# Minibinder design against a Chitinophaga carboxypeptidase regulatory-like domain-containing protein

Target sequence: MVIIQYPHKLMANIVTGSIQDTNGNPVPGATETIELTCRAEPNGSGRMIQLANGQNIVYNWIVYMPKGAAVLADGAKVSITQDGRQIAKGQVLRFSKGQLDARLWL

Starting binder: NNPDDPNSPAARRENRREIESLIRLMRRLVVEYRRAGQREQLEMVLDDAAYILRAARKLKGFATAVRHLARIKAAIEEILAQ

The predicted pose of the binder on its target:
């Protein structure tokens, strides 16, 4: 049994690359749906996190992902399931990569 | 032995290798992040150390690992209090 466990699944959409329309205006590139293993934990302590705009808010979930997880942009819509049942959802408040894992807050 | 048993000989060997590797990595990261003033990264390692410590306490034969993890956790807490 591995001591660090990721018993949940995270679903999100990401945009890969960028393209131009016929007038040369940039448009979003292809959209991919990604699935990651994760461990979602509720914010039992009422801890706060600082958003990119400097506001501090109380987050609802912290979500740990294995090292090398795809980076998700602030505001990305995320749903998390356990055994096919949704246990959490929200938008990414912040995403951080570390050397042991990645994590995001919802 | 039963691979679903976390205290089987096979499971203990695997967990010992993993925990020892994680302890070495976390010790290096604490030094590096302290020198670089990367407090957010230290908070992430603190959360990781606390999680691994709780898991290791449930395992038989890991008292030394538990002591090392507790020391890592305490060291980070001291740094972040400064």
């Amino acid at each position: 049994m591995v001591i660090i466990q990721y018993p949940h699944k995270l679903m999100a959409n990401i945009v890969t690359g960028s393209i131009q329309d016929t007038n040369g205006n940039p448009v979003p590139g292809a959209t991919e749906t990604i699935e990651l293993t994760c461990r979602a934990e509720p914010n039992g302590s009422g801890r706060m996190i600082q958003l990119a705009n400097g506001q501090n808010i109380v987050y609802n979930w912290i979500v740990y992902m294995p090292k090398g997880a795809a980076v998700l942009a602030d505001g990305a819509k995320v749903s998390i399931t356990q055994d096919g049942r949704q246990i959490a959802k929200g938008q990414v408040l912040r995403f951080s990569k570390g050397q042991l894992d990645a994590r995001l807050w919802l | 032995n039963n691979p679903d048993d976390p205290n089987s000989p096979a499971a203990r060997r695997e967990n010992r290798r993993e925990i020892e590797s994680l302890i070495r990595l976390m010790r290096r990261l604490v030094v590096e992040y302290r020198r670089a003033g990367q407090r957010e990264q230290l908070e992430m390692v603190l959360d990781d150390a606390a999680y691994i410590l709780r898991a290791a306490r449930k395992l038989k034969g890991f008292a030394t690992a538990v002591r090392h993890l507790a020391r890592i956790k305490a060291a980070i807490e001291e740094i972040l209090a400064q």

All structures and effects described here were predicted by computation and judged at the binding interface, not measured.

## Round 1: L29N

The affinity prediction for L29N came back lower. In binder helix 1, L29 had rested against target Q99, and asparagine replaced that contact with a hydrogen bond. Binder V45 and D48 also reached Q99, but L25 and M26 left target L100, and D47 lost its salt bridge to target R103. The new contacts apparently did not repay those losses.

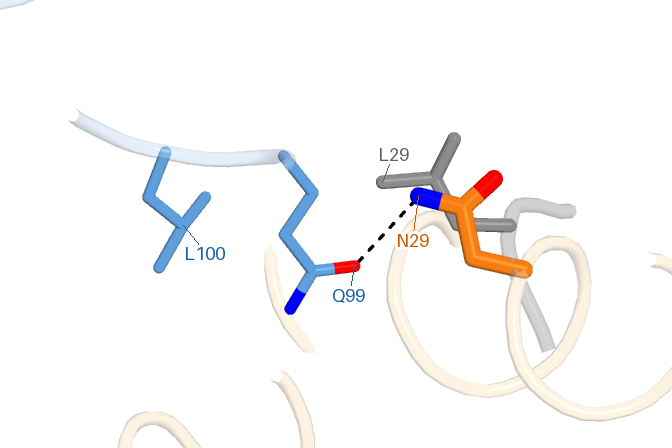
L29N beside target Q99 and L100, with the old side chain gray, the new one orange and target residues blue. Here and below, any dashes link polar atoms that lie close in one sampled model; the discussion ignores those that don't recur across predictions.

## Round 2: M44L

With M44L in the binder, predicted affinity fell sharply. M44, in helix 2, had lain against target S96 and R103, with its backbone hydrogen-bonded to R103. The variant could not be placed reliably on the target. Leucine is also hydrophobic, but it may be too short to fill this site.

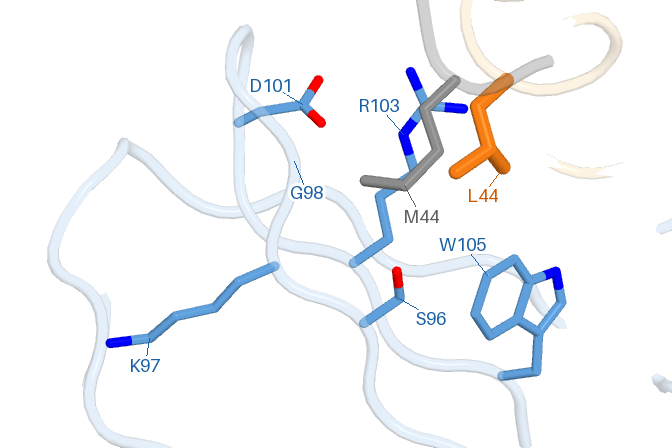
M44L with target S96, D101, R103 and W105.

## Round 3: Y51D

Relative to the current lead, Y51D made the predicted interaction much weaker. Y51, in helix 2, had touched target I4 and R39 and hydrogen-bonded to the backbone of Q5. No dependable binding mode emerged with aspartate, which probably lacks both the reach and the nonpolar surface for that role.

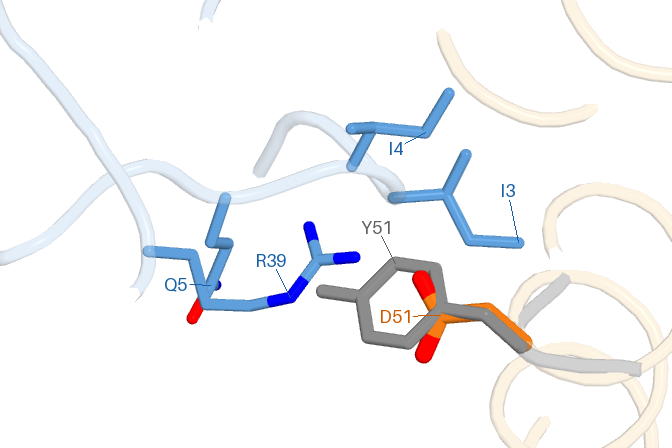
Y51D laid onto the earlier design's pose, with target I3, I4, Q5 and R39.

## Round 4: P6A

P6A was predicted to enhance affinity, and the variant became the current lead. Neither proline nor alanine at this binder loop position kept a lasting contact with the target, so the contacts did not explain the gain.

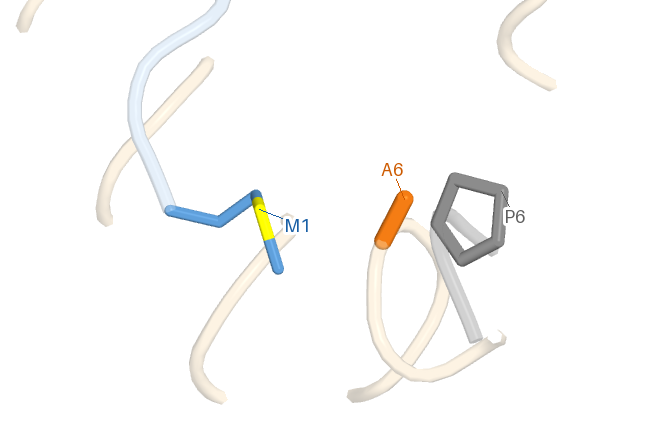
P6A with target M1.

## Round 5: N15Y

Predicted affinity went down with N15Y. In helix 1 of the current lead, N15 touched target I3. The tyrosine instead met target Q99 and L100, and the binder sat differently on the target. The larger side chain may have favored a poorer overall fit.

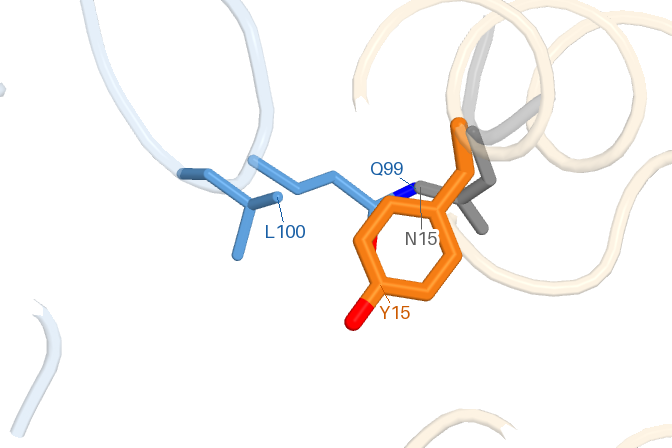
N15Y with target Q99 and L100, the old binder laid onto the new pose.

## Round 6: M26L

Putting M26L into the binder lowered its predicted affinity. M26, in helix 1, had leaned on target L100, which the shorter leucine only grazed. Binder E18 and L22 picked up target I3 and I4 respectively, but Q41 lost its hydrogen bond to the target K97 backbone. Methionine's reach seemed to matter here.

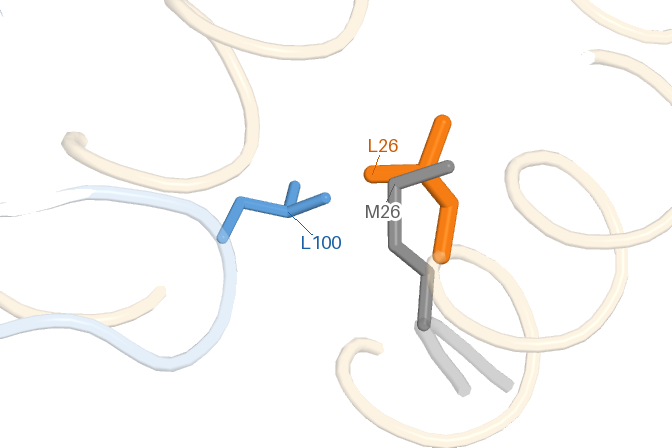
M26L with target L100.

## Round 7: Y51F

Compared with the current lead, Y51F weakened the modelled interaction. Phenylalanine kept the contacts with target I4 and R39 but, having no hydroxyl, lost the hydrogen bond to the Q5 backbone. This suggested that the tyrosine's polar tip contributed alongside its ring.

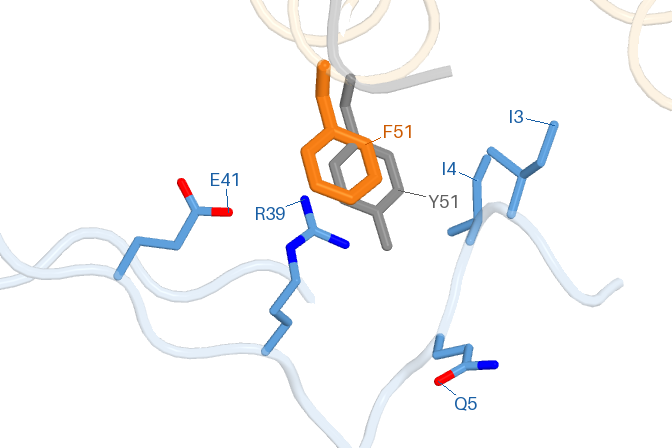
Y51F with target I4, Q5, R39 and E41.

## Round 8: A55Q

A55Q was an affinity-enhancing edit in the prediction and was carried forward, joining P6A in the current lead. A55, in helix 2, had touched target I3. Glutamine kept that contact and added a hydrogen bond to the I3 backbone, while binder L22 gained contact with target I4. Backbone groups in a loop are often free to pair, and the long amide side chain probably took advantage of that.

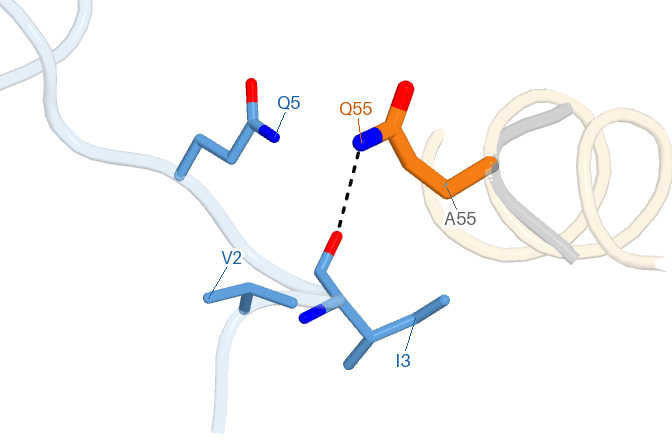
A55Q with target V2, I3 and Q5.

## Round 9: I19D

The affinity prediction for I19D dropped steeply. I19, in helix 1, had made a hydrophobic contact with target I3, and the aspartate variant yielded no trustworthy arrangement of the complex. Burying a charge against an isoleucine is costly, which may explain the result.

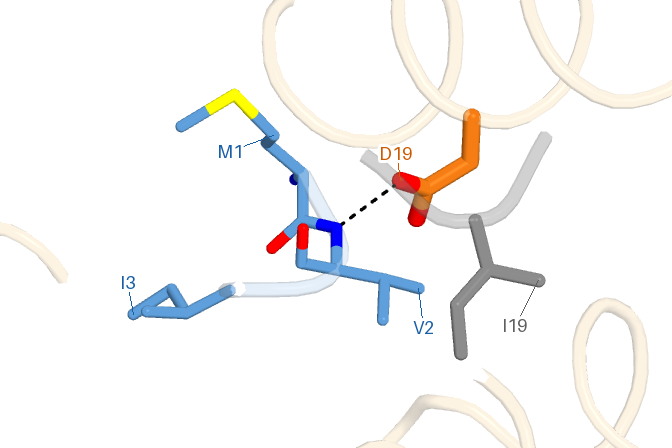
I19D with target M1, V2 and I3.

## Round 10: E18F

When E18F went into the binder, predicted affinity fell a long way. E18, in helix 1, had only brushed target I3 and I4. Phenylalanine settled against both, and binder R54 gained a salt bridge to target E41. However, binder L22 lost target I4 and L59 lost I3, so the ring may have crowded out better-placed contacts.

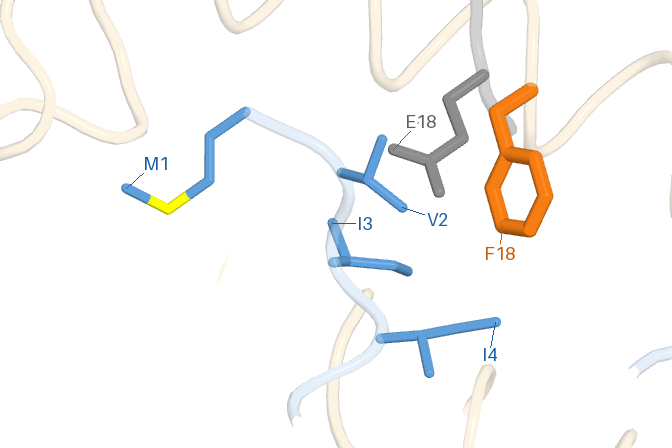
E18F with target M1, V2, I3 and I4.

## Round 11: E18Q

Relative to the current lead, E18Q left the predicted interaction about as strong, and it was not kept. Glutamine touched target M1 in place of the glutamate's faint contacts with I3 and I4. The negative charge at this position appeared to matter little.

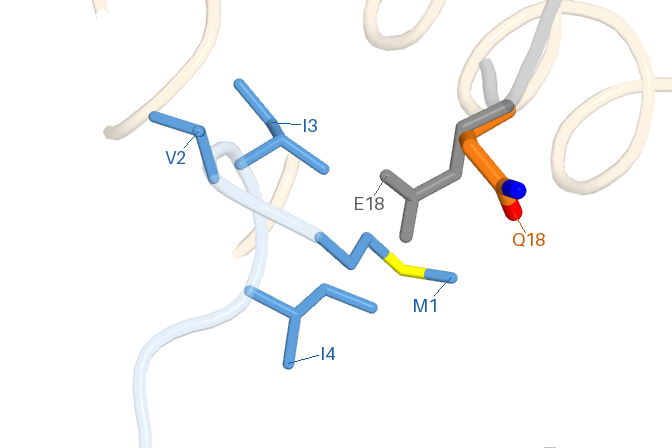
E18Q with target M1, V2, I3 and I4.

## Round 12: D48K

D48K was predicted to reduce affinity. D48, in helix 2, had touched target L100 and formed a salt bridge with R103, while lying near the like-charged D101. Lysine kept L100 and paired with D101 instead. Binder N15 gained a hydrogen bond to the target I3 backbone, and L29 and V45 reached L100, but L22 lost L100 and D47 lost its salt bridge to target R47. The pairings with the arginines were probably worth more than relieving the repulsion.

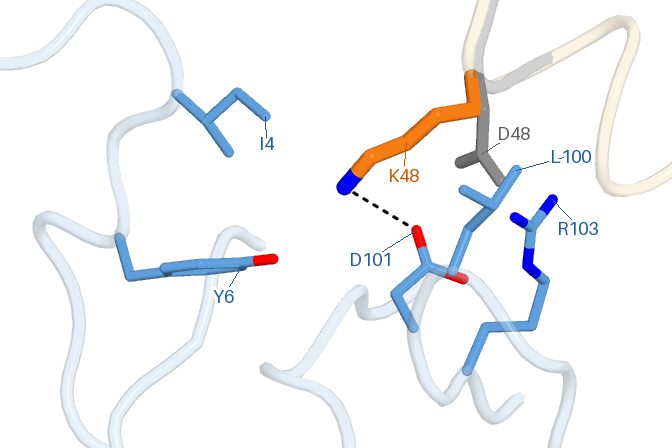
D48K with target L100, D101 and R103.

## Round 13: L22M

Computed affinity came out lower for L22M. At this helix 1 position, methionine touched target I4 and L100 just as leucine had, and binder N15 gained a hydrogen bond to the target I3 backbone. The contacts gave no clear reason for the decline.

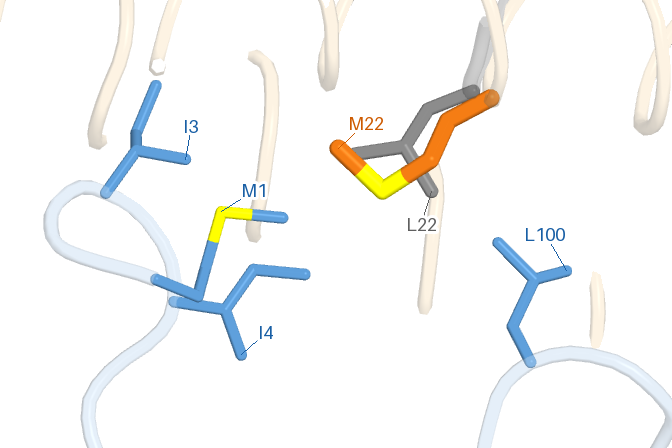
L22M with target I3, I4 and L100.

## Round 14: M44F

With M44F in the binder, predicted affinity rose, and the edit joined P6A and A55Q in the current lead. Phenylalanine kept the contact with target R103, as well as the hydrogen bond to it from the binder backbone, and traded target S96 for W105. Binder L22 lost target L100. A flat ring suits arginine and tryptophan neighbors, and it probably offered reach and surface that leucine had lacked in round 2.

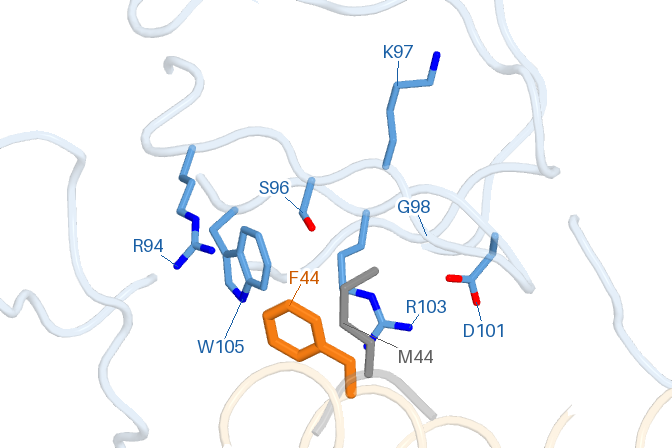
M44F with target S96, R103 and W105.

## Round 15: L22Y

Against the current lead, L22Y made the predicted interaction weaker. L22 by then touched only target I4. Tyrosine reached both I4 and L100, but binder Q55 lost its hydrogen bond to the target I3 backbone. Together with round 13, this suggested that compact leucine fitted better than longer side chains.

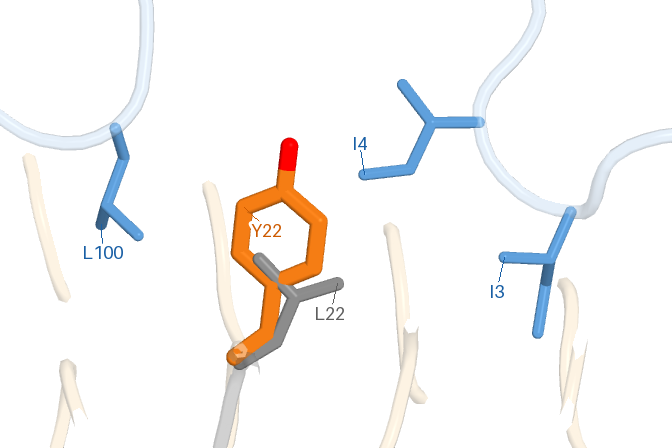
L22Y with target I3, I4 and L100.

## Round 16: Y51F

Y51F, now on the lead carrying Q55 and F44, was again affinity-reducing in the prediction. The ring kept target R39 but lost I4 along with the hydrogen bond to the Q5 backbone. Binder V45 gained target L100, while Q55 lost its bond to the I3 backbone. The hydroxyl may have helped hold this whole stretch of the target in position.

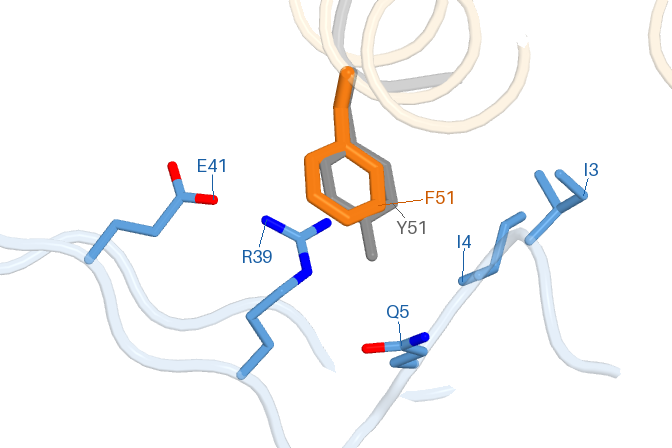
Y51F with target I3, I4, Q5 and R39.

## Round 17: Y51M

The affinity prediction went down for Y51M. Methionine preserved the contacts with target I4 and R39, but the hydrogen bond to the Q5 backbone disappeared, as did the one from binder Q55 to the I3 backbone. As with phenylalanine, nonpolar contact alone seemed insufficient.

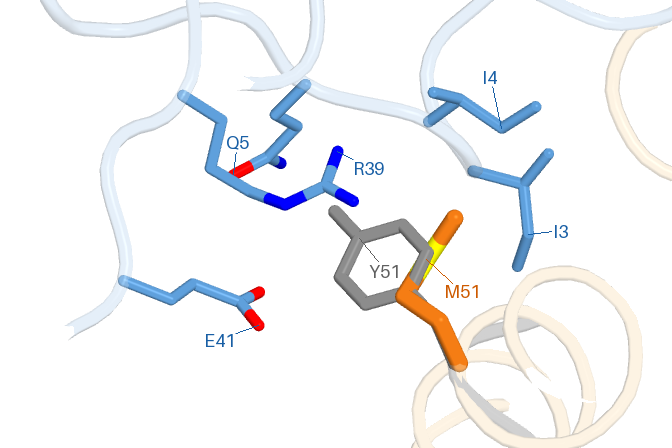
Y51M with target I3, I4, Q5 and R39.

## Round 18: E18A

Predicted affinity held roughly steady when E18A was introduced, and the current lead stayed unchanged. In that lead, E18 touched target I3 and hydrogen-bonded to its backbone, whereas alanine made no persistent contact. Those interactions apparently added little, so not every modelled hydrogen bond carried weight.

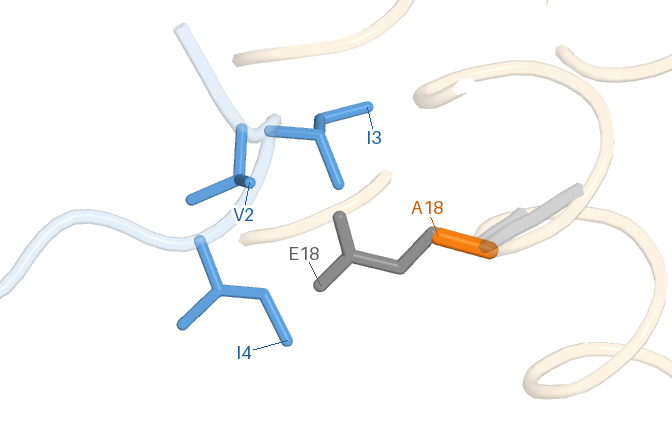
E18A with target V2, I3 and I4.

## Round 19: Y51D

Relative to the current lead, Y51D made the modelled interaction far weaker, as it had in round 3. This time aspartate formed a salt bridge with target R39, but the tyrosine's links to I4 and the Q5 backbone were gone. The binder moved on the target, and the F44 backbone lost its hydrogen bond to target R103. Charge pairing seemed a poor substitute for the ring and hydroxyl.

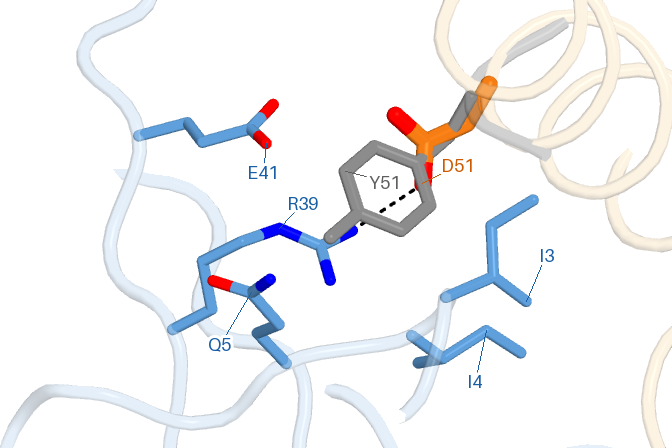
Y51D with target I4, Q5, R39 and E41.

## The final design

The best design overall combined P6A, A55Q and M44F. It was predicted to bind far better than the starting binder, and its interface was modelled with confidence.

Final sequence: NNPDDANSPAARRENRREIESLIRLMRRLVVEYRRAGQREQLEFVLDDAAYILRQARKLKGFATAVRHLARIKAAIEEILAQ

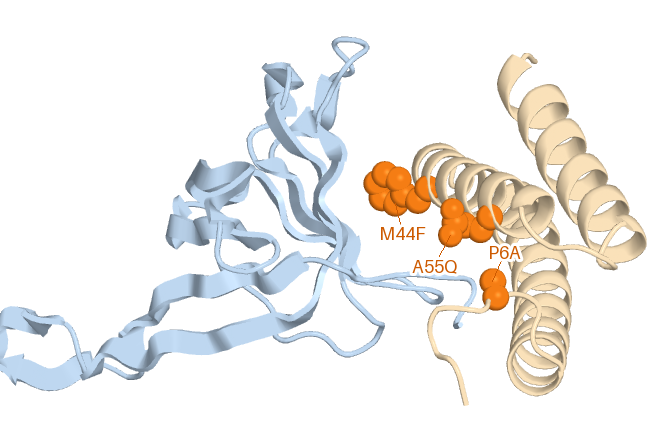
The final complex, with the target pale blue, the binder pale orange and the side chains that differ from the start as orange spheres.

## What this target wants from a binder

At the target's N-terminal loop, the predictions favored hydrophobic cover for I3 and I4 combined with hydrogen bonds to the backbone. Binder I19, L22, I52 and L59 supplied the cover, although only the first two were varied. Y51 and Q55 each combined side-chain contact with a bond to the backbone, and tyrosine outperformed every replacement tried at 51.

Around target Q99 and L100, the predictions favored nonpolar side chains with enough reach, as in binder L25, M26 and L29. By target R103 and W105, they favored an aromatic ring at binder position 44. Acidic binder residues met the target's arginines, with E40 pairing with R94, D47 with R47 and D48 with R103. Of these, only D48 was tested, and it was preferred to lysine despite the nearby target D101.

The predictions argued most strongly against aspartate at binder positions 19 and 51, leucine at 44 and phenylalanine at 18, a position that tolerated glutamine and alanine. They also disfavored tyrosine at 15, longer side chains at 22, leucine at 26 and asparagine at 29. Alanine at 6 was favored for no visible reason. Overall, the edits that the predictions favored at the interface gained a contact while leaving the main hydrogen bonds and salt bridges in place.